Client: My target is a DUF4440 domain-containing protein from an unclassified Oleiphilus: MKRSFRRFLFLALCVLPWVTPLQAEDFNSLKRAKLTEAQSVNQLKYMMVKGFDRIKKEVVKNGSFPPFGLTLSPDAEFKAVIPDIEAKLPSQVVLVKLAESMAAIAQTRSMWAVGIMYIRAIKRDDGTYVQRIIVMTEHIAGWARHWAYPFKMEDGEFKLGTPQELEVKPVYFTKK

My starting nanobody, numbered sequentially along the chain, is: EVQLVESGGGLVQAGGSLRLSCVASGIDPDDYNLAWYRQPPGNERDWVATIDVVNTNYADSVKGRFTVSRDNAKNTLYLQMNSLEPEDTATYYCWDANSFIWGQGTLVTVSS

Here is the predicted structure of the unmutated complex.
């Protein structure tokens, strides 16, 4: 794997030069200047870390979590999006409402990234079920990635396993 | 690649029955997570029934009249609709919760 100068440029864009008072104008400039894949992926990972911080608290407290959305603004502000719907409804129902909300947010083109996090049961070859945390993300620059994380509680600790990662086609920032 | 194709819609008299099909290609038979939705003319899309590898659920408005089932060998989701009412008139959609893909829908018209 190459350790290119572009990775350091990603970090500099996310961390160092953005503390100045002119960062809002710089965000518009970066948007017009076409973000690199590495920059976009780092922003998706930052958003995911914040989402998992929320999940850890919920799983430690409640053993599970309801589906929620994620946004990352151009000023690197993370927000969780809670769907306006009864959480006890089937997850398929909650997820449709949440996907509609995230699509509406993405279509304003005011966010760098959107995402959804939820639990899915997967049937194993031996007929047992395992739960995975599904992470769906899309960046305004045109990158979309999905992950499926195995997870467990071990001695009171929330632990993530190695995810299955899928690159997918973007659907939220594209007009449909 | 996931593809969902609904069929079986049509015109039916109140009190009648229809069976809708959703052929779902690209779906893992051990990891399906599917739903029927409907959109009445001029109204928002609303859920009808859900089915995954563990559970089946129904909206209150269709309980006892509609039954969702799946034929794993044919990768087909069914919606059996009995005792149809004019309020059941809608375009019916299949949705895959694992890929967030919608089918194109099939129109059901229930006349009085």
């Amino acid at each position: 794997m190459k350790r290119s100068f572009r990775r350091f440029l990603f970090l500099a864009l996310c961390v160092l030069p953005w503390v100045t008072p002119l960062q809002a104008e710089d965000f518009n400039s970066l948007k017009r200047a076409k973000l690199t894949e590495a920059q976009s992926v780092n922003q998706l990972k930052y958003m995911m870390v914040k989402g998992f911080d929320r999940i850890k608290k919920e799983v430690v407290k409640n053993g599970s979590f309801p589906p929620f959305g994620l946004t990352l603004s151009p000023d690197a502000e993370f927000k969780a999006v809670i769907p306006d719907i009864e959480a006890k409804l089937p997850s398929q129902v909650v997820l449709v409402k949440l996907a509609e909300s995230m699509a509406a947010i993405a279509q304003t083109r005011s966010m760098w990234a959107v995402g959804i996090m939820y639990i899915r049961a997967i049937k194993r070859d031996d007929g047992t079920y395992v739960q995975r945390i599904i992470v769906m993300t899309e960046h305004i620059a045109g990158w979309a990635r999905h992950w499926a994380y195995p997870f467990k509680m071990e001695d009171g600790e929330f632990k993530l396993g190695t995810p299955q990662e899928l690159e997918v086609k973007p659907v939220y920032f594209t007009k449909k | 690649e996931v593809q969902l194709v609904e069929s079986g819609g049509g015109l039916v008299q109140a009190g009648g029955s229809l069976r809708l099909s959703c052929v779902a290609s690209g779906i893992d038979p051990d990891d399906y997570n599917l739903a029927w939705y409907r959109q009445p003319p001029g109204n928002e899309r609303d859920w009808v029934a859900t089915i995954d590898v563990v559970n089946t659920n129904y909206a209150d408005s269709v309980k006892g009249r509609f039954t969702v089932s799946r034929d794993n060998a044919k990768n087909t989701l069914y919606l059996q609709m009995n005792s149809l009412e004019p309020e059941d008139t809608a375009t019916y959609y299949c949705w895959d919760a694992n890929s967030f893909i919608w089918g194109q829908g099939t129109l059901v018209t229930v006349s009085s």

Where is the site?

Consultant: It spans the target's P90, a helical face from Q92 to E100, and strands carrying Y118, R120, K123 and Y129. Every structure and outcome here is computed, not measured.

Client: In the first trial, where do binder mutations L34->Y and W95->F land relative to the start?

Consultant: Above it in predicted binding, so this becomes the template, the design we build on. CDR1 position 34 only grazes target Q92 either way. In CDR3, the smaller ring keeps target V96 but leaves Q92 and L95, while binder D52 gains a hydrogen bond to Q92. Neither mutation can take sole credit.

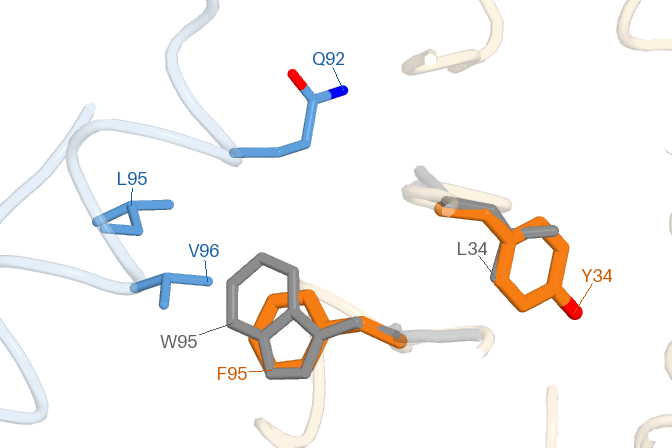
W95->F and L34->Y near target Q92, L95 and V96, with old side chains gray, new ones orange and target residues blue. These views use one predicted model apiece and draw its polar contacts as dashes; the discussion ignores those that don't recur across predictions.

Client: Any binding benefit from A35->T with F100->I?

Consultant: None. They are a large predicted liability, and no reliable pose emerges. A35 in CDR1 only brushes target Q92, but F100 in CDR3 nestles against target L95, A99, I116 and M136. Isoleucine may fill that hydrophobic patch poorly, though threonine could also be responsible.

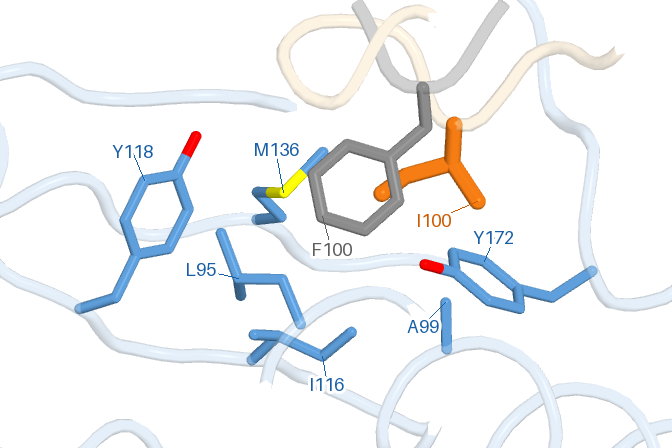
F100->I beside target L95, A99, I116 and M136.

Client: Does F95->I damage the interface?

Consultant: No, it likely benefits binding, and the template adopts it. Packing against target V96 dwindles to a light touch, so the contacts don't explain the gain.

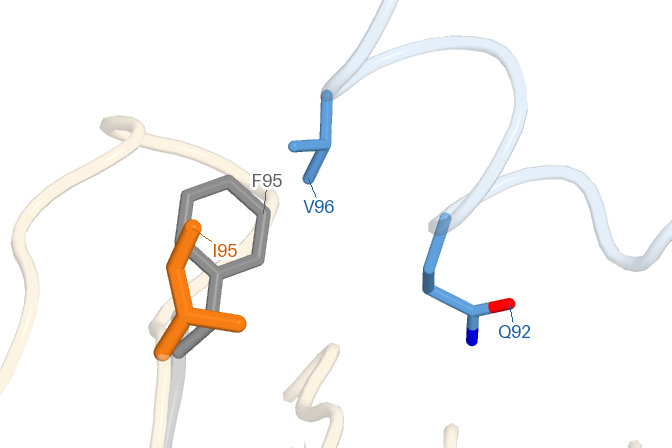
F95->I near target Q92 and V96.

Client: Is Y32->P with A97->S likely to strengthen binding?

Consultant: No, it probably weakens it greatly. CDR1's Y32 has no stable target contact, whereas proline gains a backbone hydrogen bond to target R120. In CDR3, A97 rests on target Q92, which serine hardly reaches. Binder T50 also loses target P90, and F100 loses I116, suggesting a shifted fit.

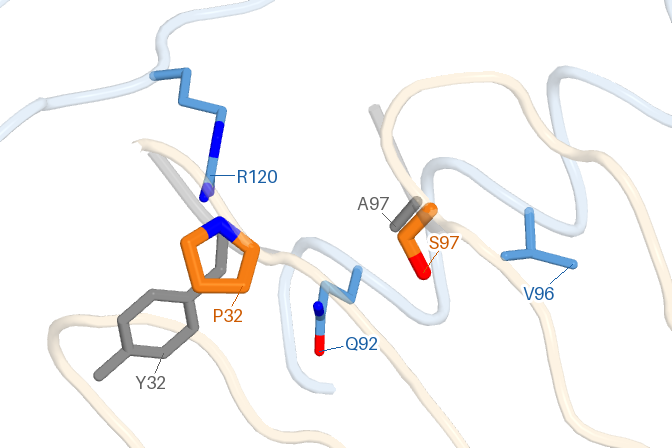
A97->S and Y32->P near target Q92, V96 and R120.

Client: Where does D30->E with N57->F land against the template?

Consultant: Far below it, by prediction. CDR1's D30 lies near the like-charged target D125, while the longer glutamate just skims K123. CDR2 position 57 sits on target P90 with either side chain. Binder Y34 and T50 gain hydrogen bonds to Q92, but D52 loses its own, and the T50 contact with P90 and F100 contact with I116 disappear.

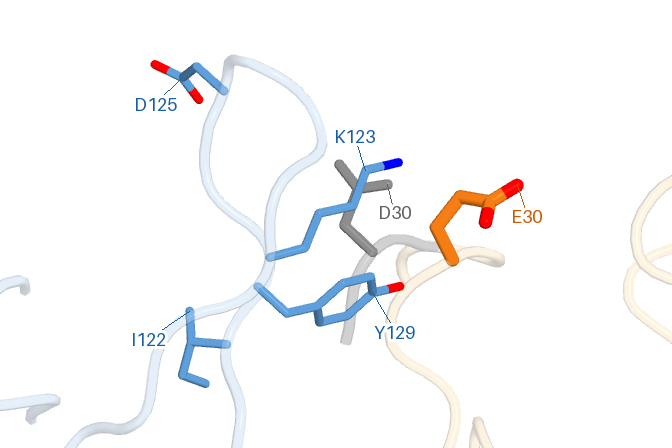
D30->E near target K123 and D125.

Client: Any benefit from D52->Y with N98->P?

Consultant: None. Predicted binding falls sharply, with no dependable pose. D52 in CDR2 hydrogen-bonds to target Q92, and N98 in CDR3 to target R120. Tyrosine is much bulkier, and proline lacks a polar side chain, so either could break a link.

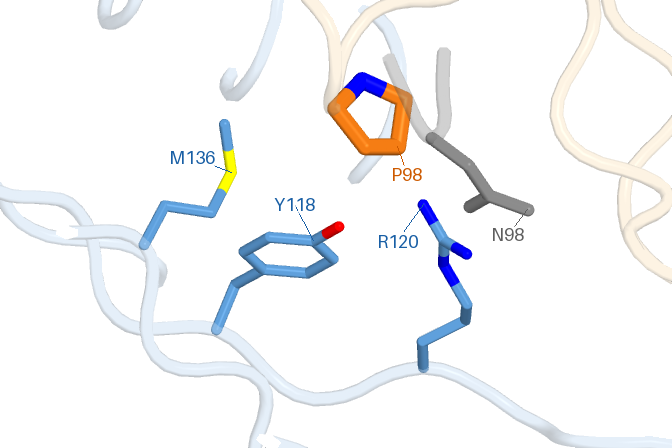
N98->P beside target Y118 and R120.

Client: Do T50->I and N57->F harm the interface?

Consultant: Yes, binding likely suffers badly. Both CDR2 positions still lie against target P90, and position 50 keeps Q92. Binder V2 and S99 even pick up target V168, so the contacts leave the drop unexplained. N57->F now features in two large losses, making it suspect, though never alone.

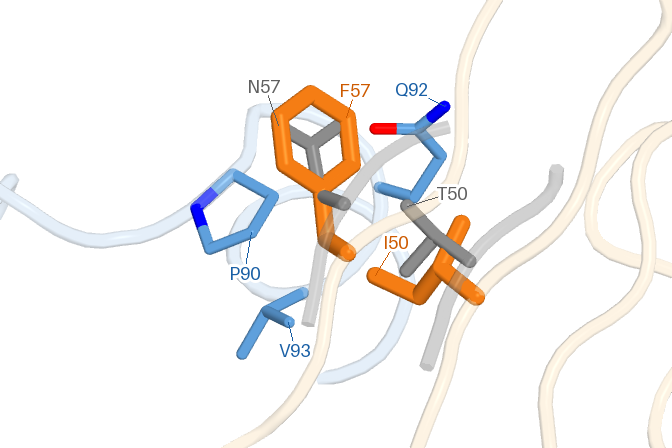
T50->I and N57->F by target P90, Q92 and V93.

Client: Is N33->R with N98->T likely to help?

Consultant: No, it probably hurts severely, and the pose becomes uncertain. CDR1's N33 hydrogen-bonds to target Q92 and leans on R120. Arginine there would bring positive charges together, while the shorter threonine may miss N98's hydrogen bond to R120.

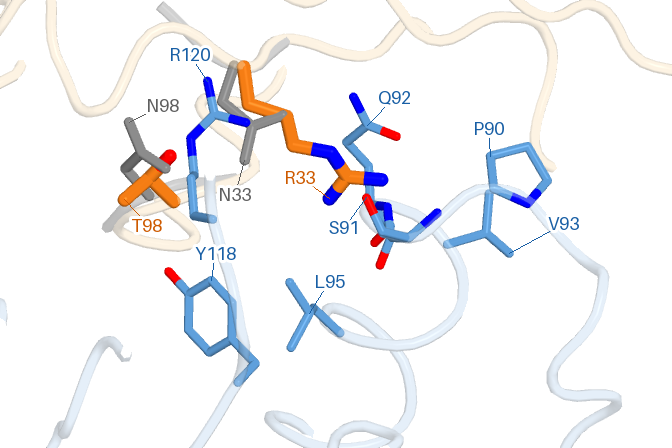
N33->R and N98->T overlaid on the template's pose, near target Q92 and R120.

Client: Where do D31->N and N57->M land?

Consultant: Far below the template in the predictions. CDR1's D31 forms a salt bridge with target R120 and packs against I122. Neutral asparagine instead hydrogen-bonds to the K123 backbone. Methionine keeps target P90, and binder D30 gains a salt bridge to K123, but T50, V54 and F100 each shed a contact. The missing charge may matter, although position 57 changes too.

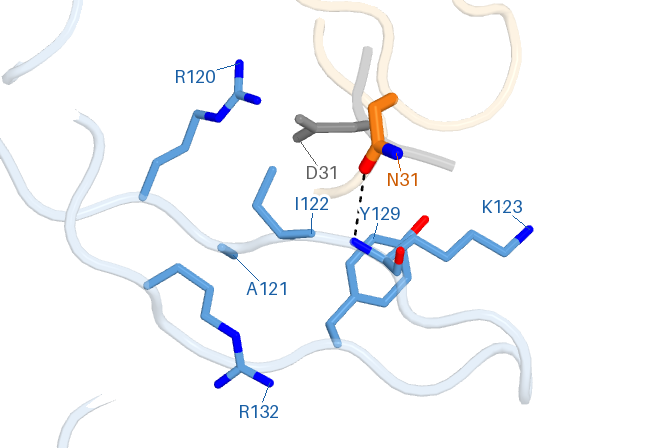
D31->N among target R120, I122 and K123.

Client: Any benefit from N33->L with A35->Y?

Consultant: None. A large loss is predicted, without a trustworthy pose. Leucine cannot make N33's side-chain hydrogen bond to target Q92, and tyrosine may crowd the spot where alanine just reaches that same residue.

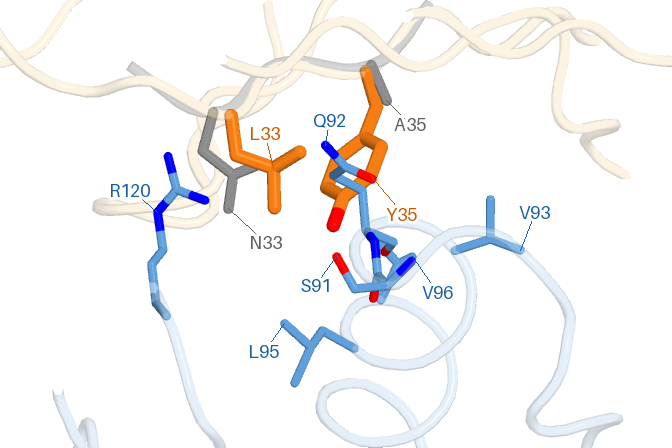
N33->L and A35->Y overlaid on the template's pose, near target Q92 and R120.

Client: Does I95->W damage the interface?

Consultant: No, binding likely holds about level, and the template keeps I95. Tryptophan covers target Q92, L95 and V96, where isoleucine only grazes V96. Binder A97 trades its Q92 packing for a backbone hydrogen bond to target Y118, which F100 also reaches. Broader contact need not improve the prediction.

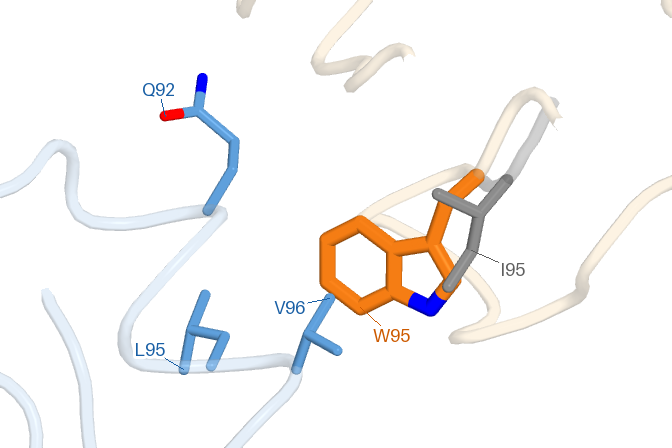
I95->W against target Q92, L95 and V96.

Client: Is D31->S with D52->L likely to strengthen binding?

Consultant: No, it probably weakens it drastically, leaving no credible pose. Serine lacks the charge for the salt bridge to target R120, and leucine cannot replace D52's hydrogen bond to Q92. Their separate costs are unknown.

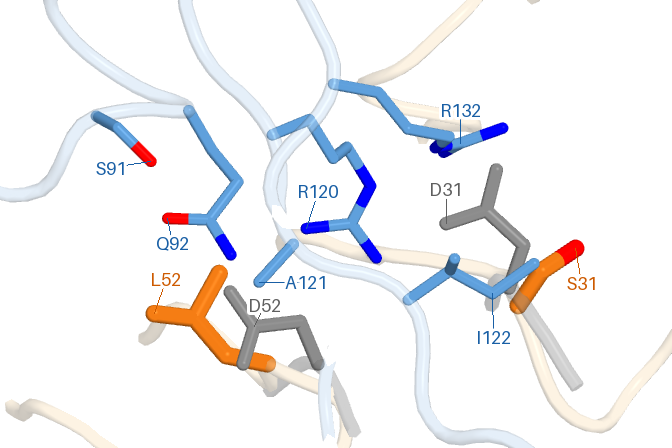
D31->S and D52->L overlaid on the template's pose, near target Q92 and R120.

Client: Where does A97->G land?

Consultant: Below the template in predicted binding. Without the methyl group, packing on target Q92 fades to a graze. Binder T50 loses target P90, and D52 its bond to Q92. Alanine probably helps seat CDR3, which glycine may also loosen.

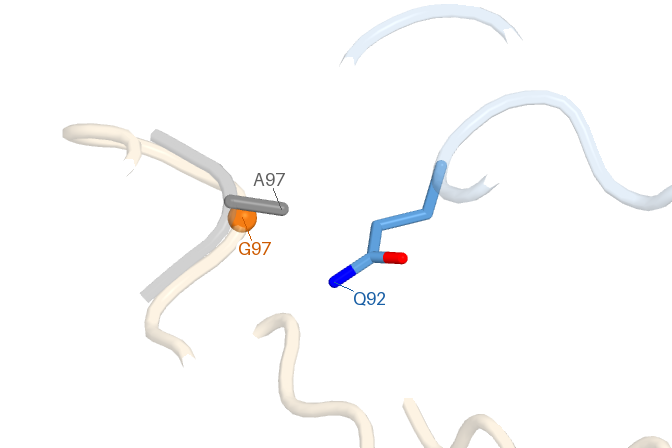
A97->G beside target Q92.

Client: Any benefit from Y32->A with I95->W?

Consultant: Yes, a predicted benefit, and both enter the template. A32 lightly touches target R120, where tyrosine had no lasting contact. W95 again covers Q92, L95 and V96, and binder A97 and F100 engage Y118. Binder D30 gains packing on target K123, though D52's hydrogen bond goes. Since I95->W alone is about neutral, the gain points to A32, perhaps by letting CDR1 settle, or to the combination.

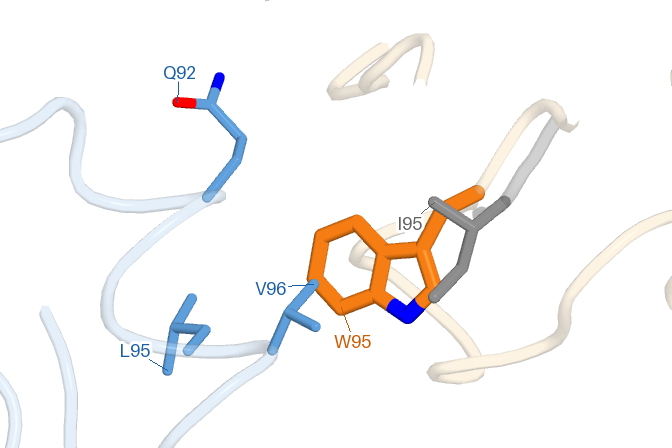
I95->W beside target Q92, L95 and V96.

Client: Do D30->E and T50->N damage the interface?

Consultant: Yes, binding likely suffers heavily, and no clear pose remains. D30 rests on target K123 and shares a backbone hydrogen bond with it, while T50 packs on P90 and Q92. A longer acid or a more polar, unbranched replacement for threonine could disturb those fits.

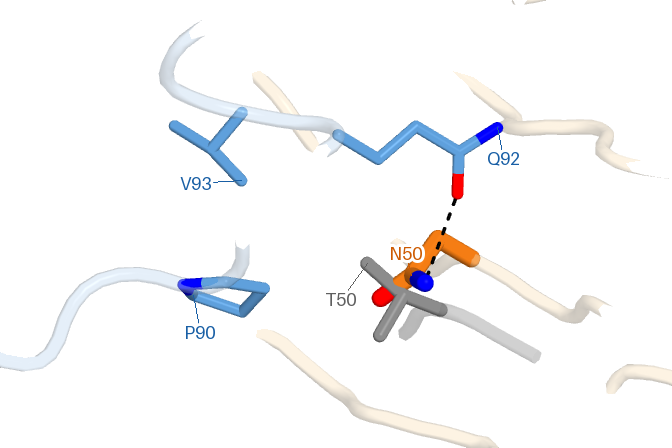
T50->N near target P90, Q92 and V93.

Client: Which design is best overall?

Consultant: The template carrying Y32->A and L34->Y, with W95 restored. Its modelled interface is confident, and its predicted binding is far better than the start's. Its sequence is: EVQLVESGGGLVQAGGSLRLSCVASGIDPDDANYAWYRQPPGNERDWVATIDVVNTNYADSVKGRFTVSRDNAKNTLYLQMNSLEPEDTATYYCWDANSFIWGQGTLVTVSS

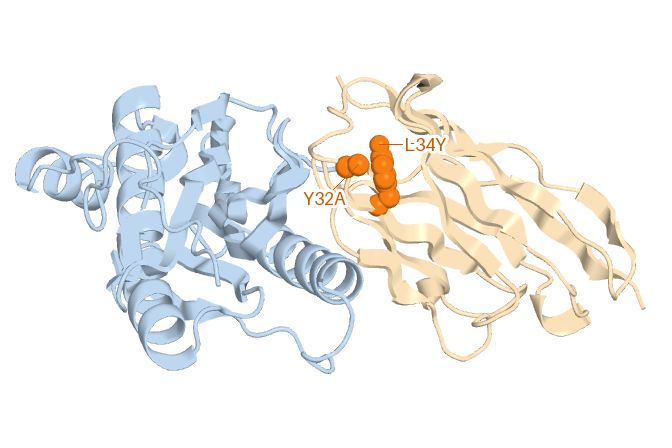
The whole final complex, with the target pale blue, the binder pale orange and side chains differing from the start as orange spheres.

Client: So what does this target want from a binder?

Consultant: The predictions favor hydrophobic cover over the helix and neighboring strands: binder F100 on target L95, A99, I116, Y118 and M136, with framework Y37, W47 and W102 along V93 and V96. Position 95 accepts tryptophan, phenylalanine or isoleucine.

They also favor polar partners for target Q92 and R120: N33, N98 and an acidic D31, which reaches R132 too. Binder R45 pairs with target E100, and V53 and V54 cover Y129. Keep alanine at 97 and, alongside W95, at 32. Keep Y34 too, although it is never tested alone.

Avoid glycine at 97. Be wary of lengthening D30, neutralizing D31, enlarging A35 or N57, or replacing N33, T50, D52, N98 or F100, remembering that those warnings all come from paired mutations.